Side-chain changes in a minibinder against the DolP BON domain

The target is a BON domain from DolP, an outer membrane lipoprotein of Escherichia coli. The site covers one edge and one face of its beta sheet, along with part of a neighbouring helix.

Target sequence: NDTWITTKVRSQLLTSDLVKSSNVKVTTENGEVFLMGLVTEREAKAAADIASRVSGVKRVTTAFTFIK

Starting minibinder, 94 residues: SFDNAIRFLRRLARKLSGKDRKDALDLIKAFEDLAKKAGGKEPTTAFNIYPNGNEPQGEEGVDSVSPKTARTLLRFLRDKFEDQKELVKARLAS

Predicted starting complex, target first:
């Protein structure tokens, strides 16, 4: 269920100390999670890792613009 | 630079046909035009696919996706283009 996956990913990002979730847009389609936003390289890796661990996620695709 | 996005779109175009292929090719041109307008000062964007959750893949990860997933990726890249257009516009205004 794509809506549930989106909600779970957003929740996991929100509770994480590793990434500012307000800077990450999450879209899910057919179990594939898409992330984009303005983040540091460290945050990009953390966000992708977090999303990939959510149950039901088949693939994560990211398109981040890096900030310092 | 938008080179990574353009490489993604070229691979997507090879997997798409008809209007979807044309849309991918048009989006390539849109990214190229935006980069020219920005004078090379566009923010750096990185596109990655995580098929197993461990090692990111760049544009080569497109080779293994279904046509349905390719259409979804095209929509995602279009959304990203709109974000980049706004960032370049804001940069040029200041």
């Amino acid at each position: 269920n794509d809506t549930w996956i989106t909600t779970k990913v957003r929740s996991q990002l929100l509770t994480s100390d590793l990434v500012k979730s307000s800077n990450v847009k999450v879209t899910t389609e057919n179990g594939e999670v898409f992330l984009m936003g303005l983040v540091t390289e460290r945050e990009a890796k953390a966000a992708a890792d977090i999303a990939s661990r959510v149950s039901g996620v088949k693939r994560v695709t990211t398109a981040f613009t890096f900030i310092k | 630079s938008f080179d990574n996005a353009i490489r993604f779109l070229r691979r997507l175009a090879r997997k798409l046909s008809g209007k979807d292929r044309k849309d991918a090719l048009d989006l390539i041109k849109a990214f190229e035009d935006l980069a020219k307008k920005a004078g090379g000062k566009e923010p750096t964007t990185a596109f990655n696919i995580y098929p197993n959750g461990n090692e990111p893949q760049g544009e080569e990860g497109v080779d293994s996706v279904s046509p349905k997933t390719a259409r979804t990726l095209l929509r995602f890249l279009r959304d990203k283009f709109e974000d980049q257009k706004e960032l370049v516009k804001a940069r040029l205004a200041s």

The binder lays its first strand and the preceding loop along the sheet edge, making backbone hydrogen bonds to target Val60, Thr62, Phe64 and Phe66. Its fourth helix crosses the sheet face near target Glu29, Phe34, Met36 and Ala63. All structures and outcomes here come from computation, with nothing measured in the lab. Each mutant is built on and compared with the baseline, meaning the best design so far, and changes always refer to binder residues.

1. The predicted effect of p.Gly53Asn is to leave target engagement comparable to the baseline. Glycine in this binder loop only grazes target Ser52, and asparagine does no more, so the added amide finds no steady partner. Elsewhere, binder Thr69 stops packing against target Glu32. The change is not kept.

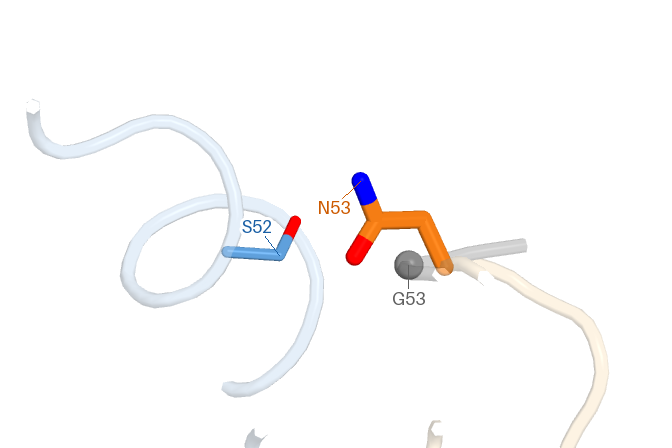
Binder p.Gly53Asn near target Ser52, with the old side chain in gray, the new one in orange and target residues in blue. Throughout, dashed lines are the polar contacts of just the one model drawn; the text follows the consensus of the predictions, so the two can differ.

2. For p.Val65Tyr, the computed binding outlook is likely neutral. The loop valine hardly reaches target Arg59, whereas tyrosine rests against target Arg59 and Thr61 and hydrogen bonds to the latter. Other contacts appear too, but binder Tyr50 and Leu73 lose their packing on target Val60 and Thr61, respectively, and binder Thr69 loses its hydrogen bond to target Glu32. Gains and losses may simply cancel, and Val65 stays.

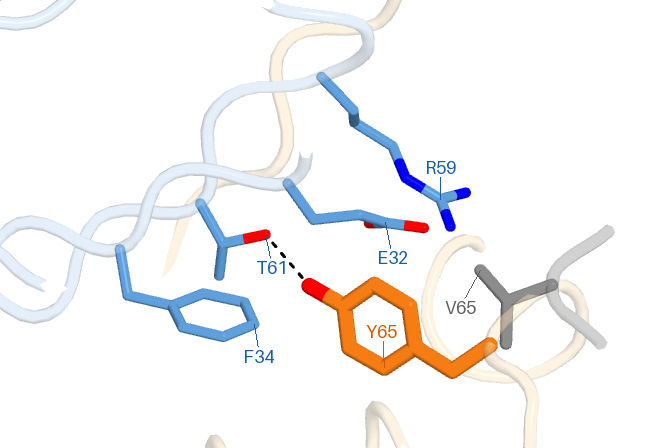
Binder p.Val65Tyr with target Glu32, Phe34, Arg59 and Thr61.

3. The change p.Leu87Met is predicted to leave binding essentially unchanged. Leucine on the fourth helix lies against target Leu38, and the longer, more flexible methionine also reaches target Thr65. Binder Asn54 picks up contacts with target Asp49 and Ser52, while binder Tyr50 comes away from target Thr62. With no net benefit, the baseline keeps leucine.

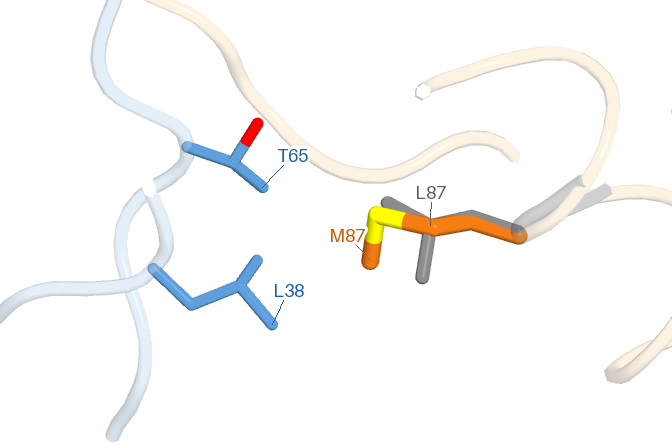
Binder p.Leu87Met beside target Leu38 and Thr65.

4. It would seem that p.Thr72Arg leaves predicted affinity slightly higher. Threonine at this fourth-helix position already sits against target Glu29 and Phe34. Arginine preserves that packing and adds a salt bridge to Glu29, which probably explains the gain: its long stem can lie along the surface while its charged tip meets the acid. Arg72 joins the baseline.

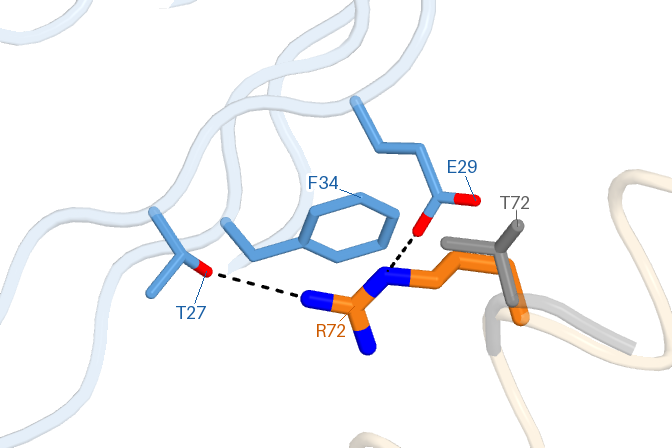
Binder p.Thr72Arg with target Thr27, Glu29 and Phe34.

5. Let's talk about p.Tyr50Thr, which makes little difference to modelled binding. The tyrosine on the binder strand leans on target Ala48, Val60 and Thr62. Threonine gives up that packing but retains the backbone hydrogen bond to Val60. Binder Asn52 also gains packing and a backbone hydrogen bond with target Lys58, perhaps making up for the missing ring. Tyr50 is retained.

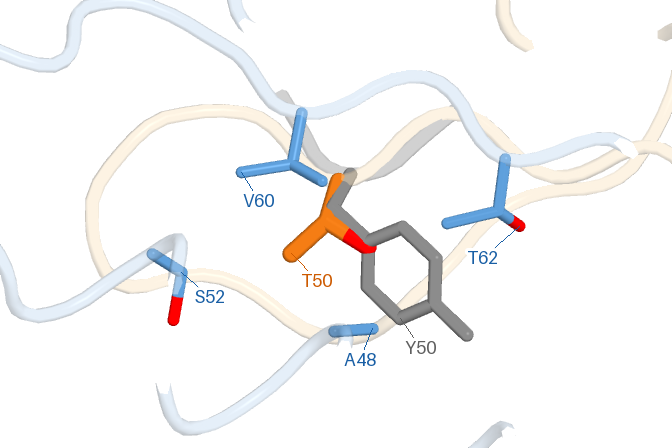
Binder p.Tyr50Thr with target Ala48, Ser52, Val60 and Thr62.

6. With p.Asn54Asp, predicted target engagement is on a par with the baseline. Neither residue holds a steady contact with the target from this loop, so the new negative charge appears to have little to act on. The baseline stands.

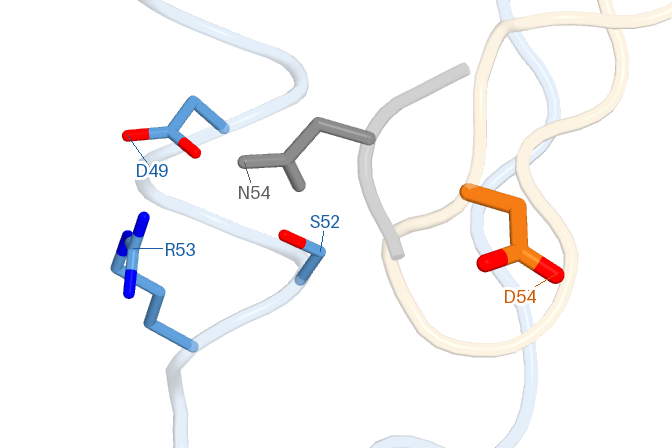
Binder p.Asn54Asp shown with target Asp49, Ser52 and Arg53.

7. For p.Arg72Val + p.Phe76Tyr, the modelled binding outlook is likely negative. Valine still touches target Glu29 and Phe34 but cannot form the salt bridge. One helical turn along, tyrosine keeps the phenylalanine's contacts with target Phe34, Leu35, Met36 and Ala63 and hydrogen bonds to the backbone of Leu35 and Met36, yet loses target Thr61 and Thr62. Either the missing charge or the altered ring packing could be responsible, and new hydrogen bonds evidently do not guarantee a gain. Both changes are dropped.

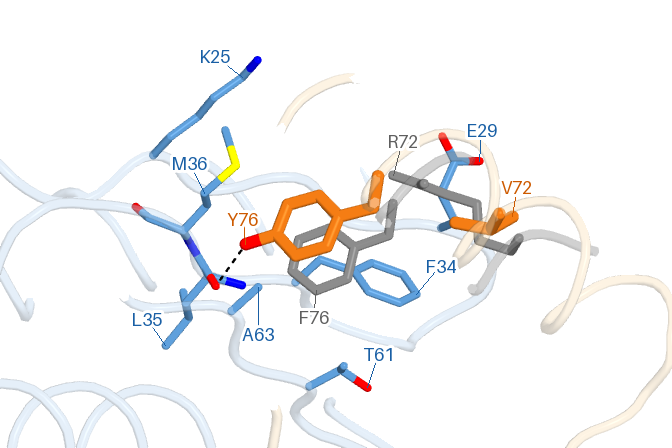
Binder p.Arg72Val + p.Phe76Tyr with target Lys25, Glu29, Phe34, Leu35, Met36, Thr61 and Ala63.

8. The change p.Asn54Ser leaves computed binding about the same. Like asparagine and aspartate, serine finds no lasting partner from this loop position. Binder Arg72 loses its packing against target Glu29 at no evident cost. Asn54 remains.

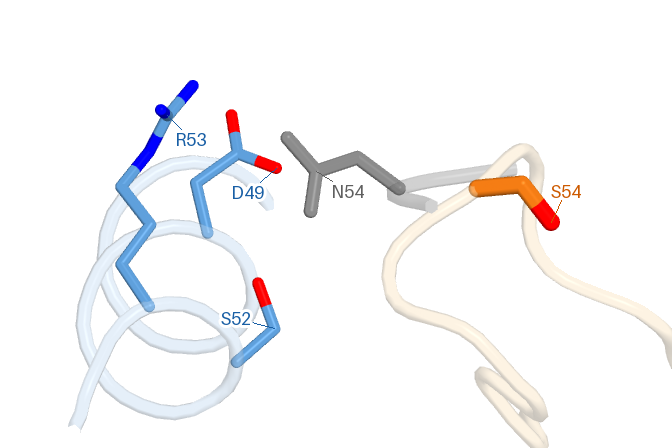
Binder p.Asn54Ser shown with target Asp49, Ser52 and Arg53.

9. It would seem that p.Phe47Val + p.Lys80Phe leaves predicted affinity far higher. On the binder strand, valine rests on target Ala63 as phenylalanine did. On the helix, Lys80 lay against target Met36 and Ala63, hydrogen bonding to target Thr65 and the Ala63 backbone. Phe80 gives up those bonds and extends the packing to target Phe64. An aromatic ring plausibly suits this largely nonpolar patch better than a charge, and the smaller binder Val47 may make room for it, but neither change is tested alone. Both enter the baseline.

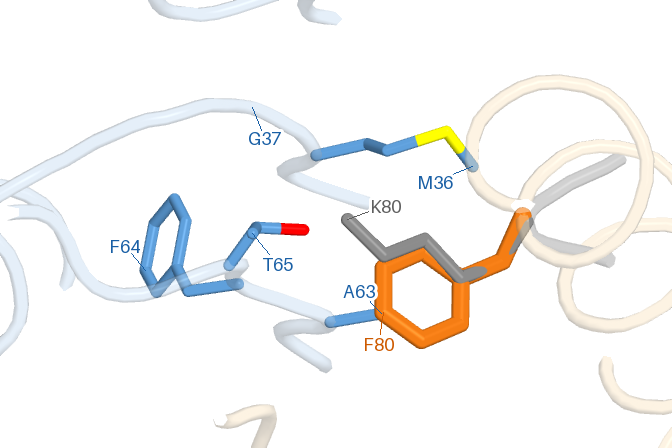
Binder p.Lys80Phe with target Met36, Gly37, Ala63, Phe64 and Thr65.

10. Next is p.Thr45Val, which is not expected to alter binding appreciably. Threonine on the binder strand packs against target Thr65, while the similarly shaped valine only brushes target Phe64 and Thr65. Neither the hydroxyl nor the closer contact seems to matter much. Thr45 stays.

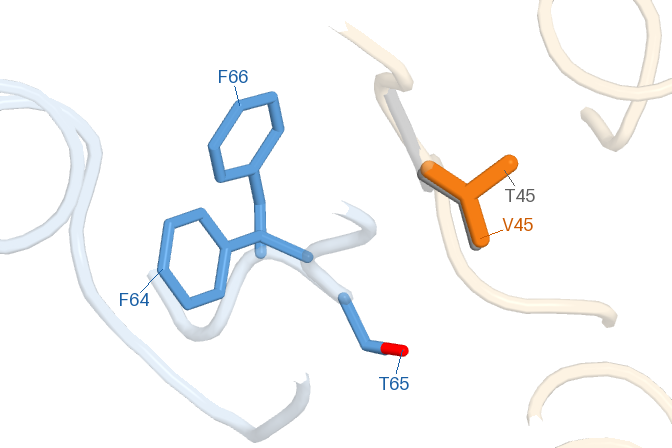
Binder p.Thr45Val beside target Phe64, Thr65 and Phe66.

11. The predicted effect of p.Asp83Phe is slightly improved target engagement relative to the baseline. Aspartate on the fourth helix forms a salt bridge with target Lys25, which phenylalanine trades for packing on target Met36 and Gly37. Having no side chain, glycine leaves a surface that a ring can approach closely, and covering it may be worth a little more than the ion pair. Phe83 is carried forward.

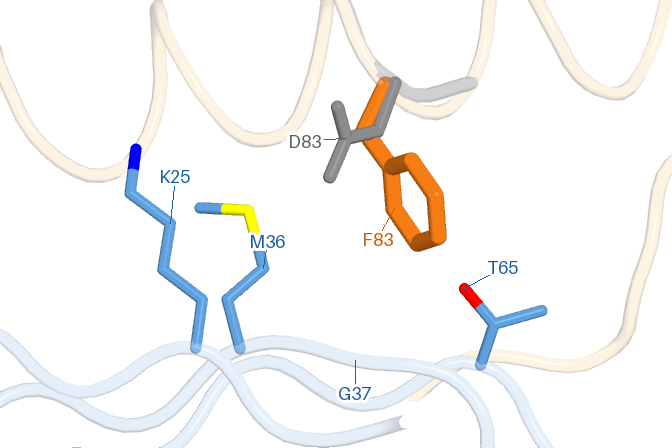
Binder p.Asp83Phe with target Lys25, Met36, Gly37 and Thr65.

12. For p.Val47Gln + p.Tyr50Ser, the predicted binding outlook is strongly negative. In the baseline, these strand residues cover target Ala63 and target Ala48, Val60 and Thr62, respectively. The mutant cannot be placed reliably on the target, so there are no new contacts to interpret. Making both positions more polar may undermine the pairing strand, although mutant 5 suggests that losing the tyrosine ring is tolerable by itself. Neither change is kept.

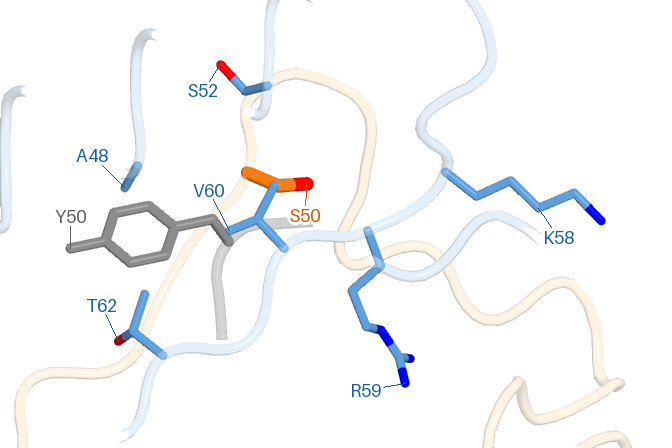
Binder p.Tyr50Ser with target Ala48, Ser52, Lys58, Arg59, Val60 and Thr62.

13. The change p.Ala46Trp weakens predicted binding. Both alanine and tryptophan make the strand's backbone hydrogen bond to target Phe64 and sit against target Phe66. Binder Thr45 loses its packing on target Thr65, while binder Asn54 gains contact with target Asp49. The bulky indole may fit awkwardly, but the contacts do not clearly explain the result. Ala46 remains.

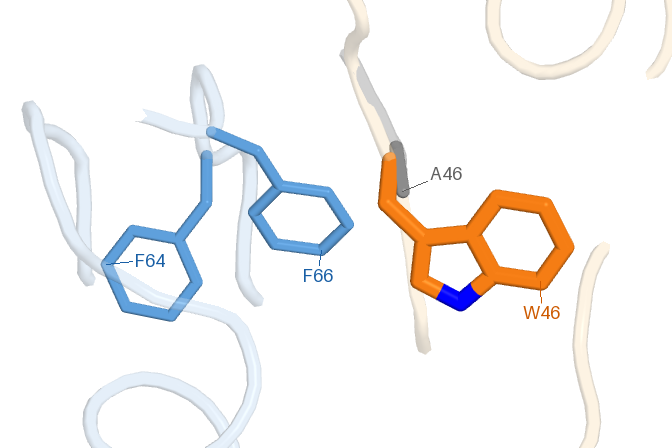
Binder p.Ala46Trp beside target Phe64 and Phe66.

14. It would seem that p.Tyr50Lys leaves computed affinity slightly lower. Lysine keeps the backbone bond to target Val60 and the contact with target Ala48, adding packing on target Ser52 and a salt bridge to target Asp49. However, it no longer packs against target Val60 or Thr62, and binder Arg72 shifts from target Thr27 and Phe34 toward Glu32. The new contacts apparently fall just short of compensating, so tyrosine stays.

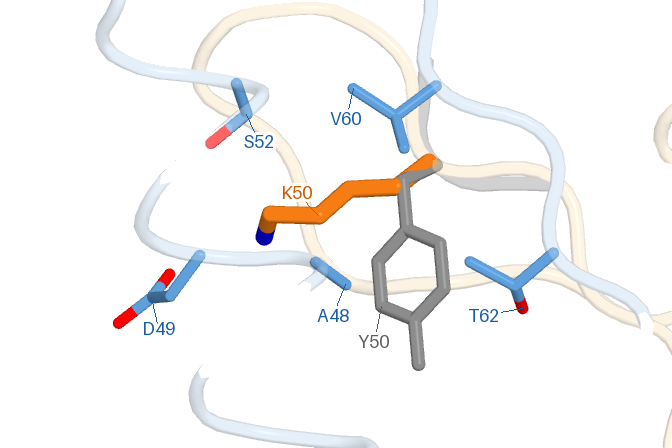
Binder p.Tyr50Lys with target Ala48, Asp49, Ser52, Val60 and Thr62.

15. Let's talk about p.Ala46Asn + p.Tyr50Ile, which leaves modelled binding about where it was. Asparagine preserves alanine's contacts with target Phe64 and Phe66, while isoleucine keeps only the backbone bond to target Val60. Binder Arg72 and Phe83 lose some contacts, possibly offset by hydrogen bonds from binder Asn52 to the target backbone and a salt bridge from binder Glu55 to target Arg59. The baseline is unchanged.

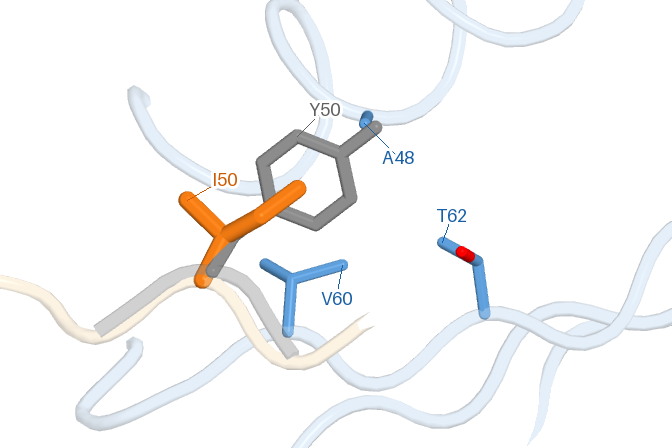
Binder p.Tyr50Ile with target Ala48, Val60 and Thr62.

16. With p.Arg72Lys, predicted target engagement is comparable to the baseline. Arginine here hydrogen bonds to target Thr27, rests on target Glu29 and Phe34, and pairs with the Glu29 charge. Lysine packs against Glu29, bonds to its backbone and forms its salt bridge with target Glu32 instead. Either positive residue seems able to use this acidic patch. Arg72 is retained.

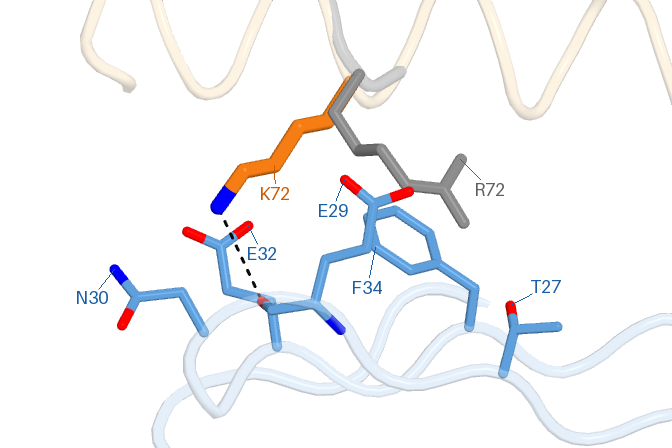
Binder p.Arg72Lys with target Thr27, Glu29, Asn30, Glu32 and Phe34.

The best design overall is mutant 11, which carries p.Phe47Val + p.Thr72Arg + p.Lys80Phe + p.Asp83Phe. Its predicted binding is far better than that of the start, and its interface is modelled with confidence.

Final sequence: SFDNAIRFLRRLARKLSGKDRKDALDLIKAFEDLAKKAGGKEPTTAVNIYPNGNEPQGEEGVDSVSPKTARRLLRFLRDFFEFQKELVKARLAS

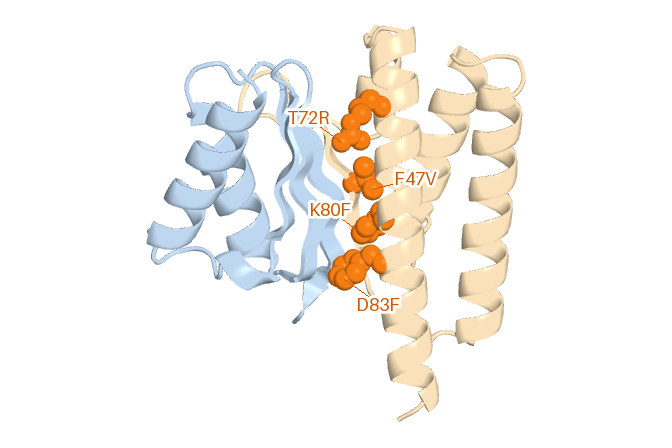
The whole final complex, with the target in pale blue, the binder in pale orange and side chains that differ from the start as orange spheres.

So what does this target want? The predictions favor a binder that pairs with the sheet edge through the backbone of its residues 44, 46, 48 and 50, then covers the sheet face with nonpolar side chains. The favored combination is binder Val47 with Phe76, Phe80 and Phe83, whose rings gather around target Met36. Near target Glu29 and Glu32, they favor arginine or lysine at binder position 72, alongside binder Arg75.

Binder position 50 accepts tyrosine or threonine, and isoleucine at least when paired with Asn46, while lysine costs a little. The changes tried at binder positions 45, 53, 54, 65 and 87 offer no clear benefit. The predictions argue against tryptophan at binder position 46, against Val72 combined with Tyr76, and most strongly against Gln47 combined with Ser50 on the pairing strand.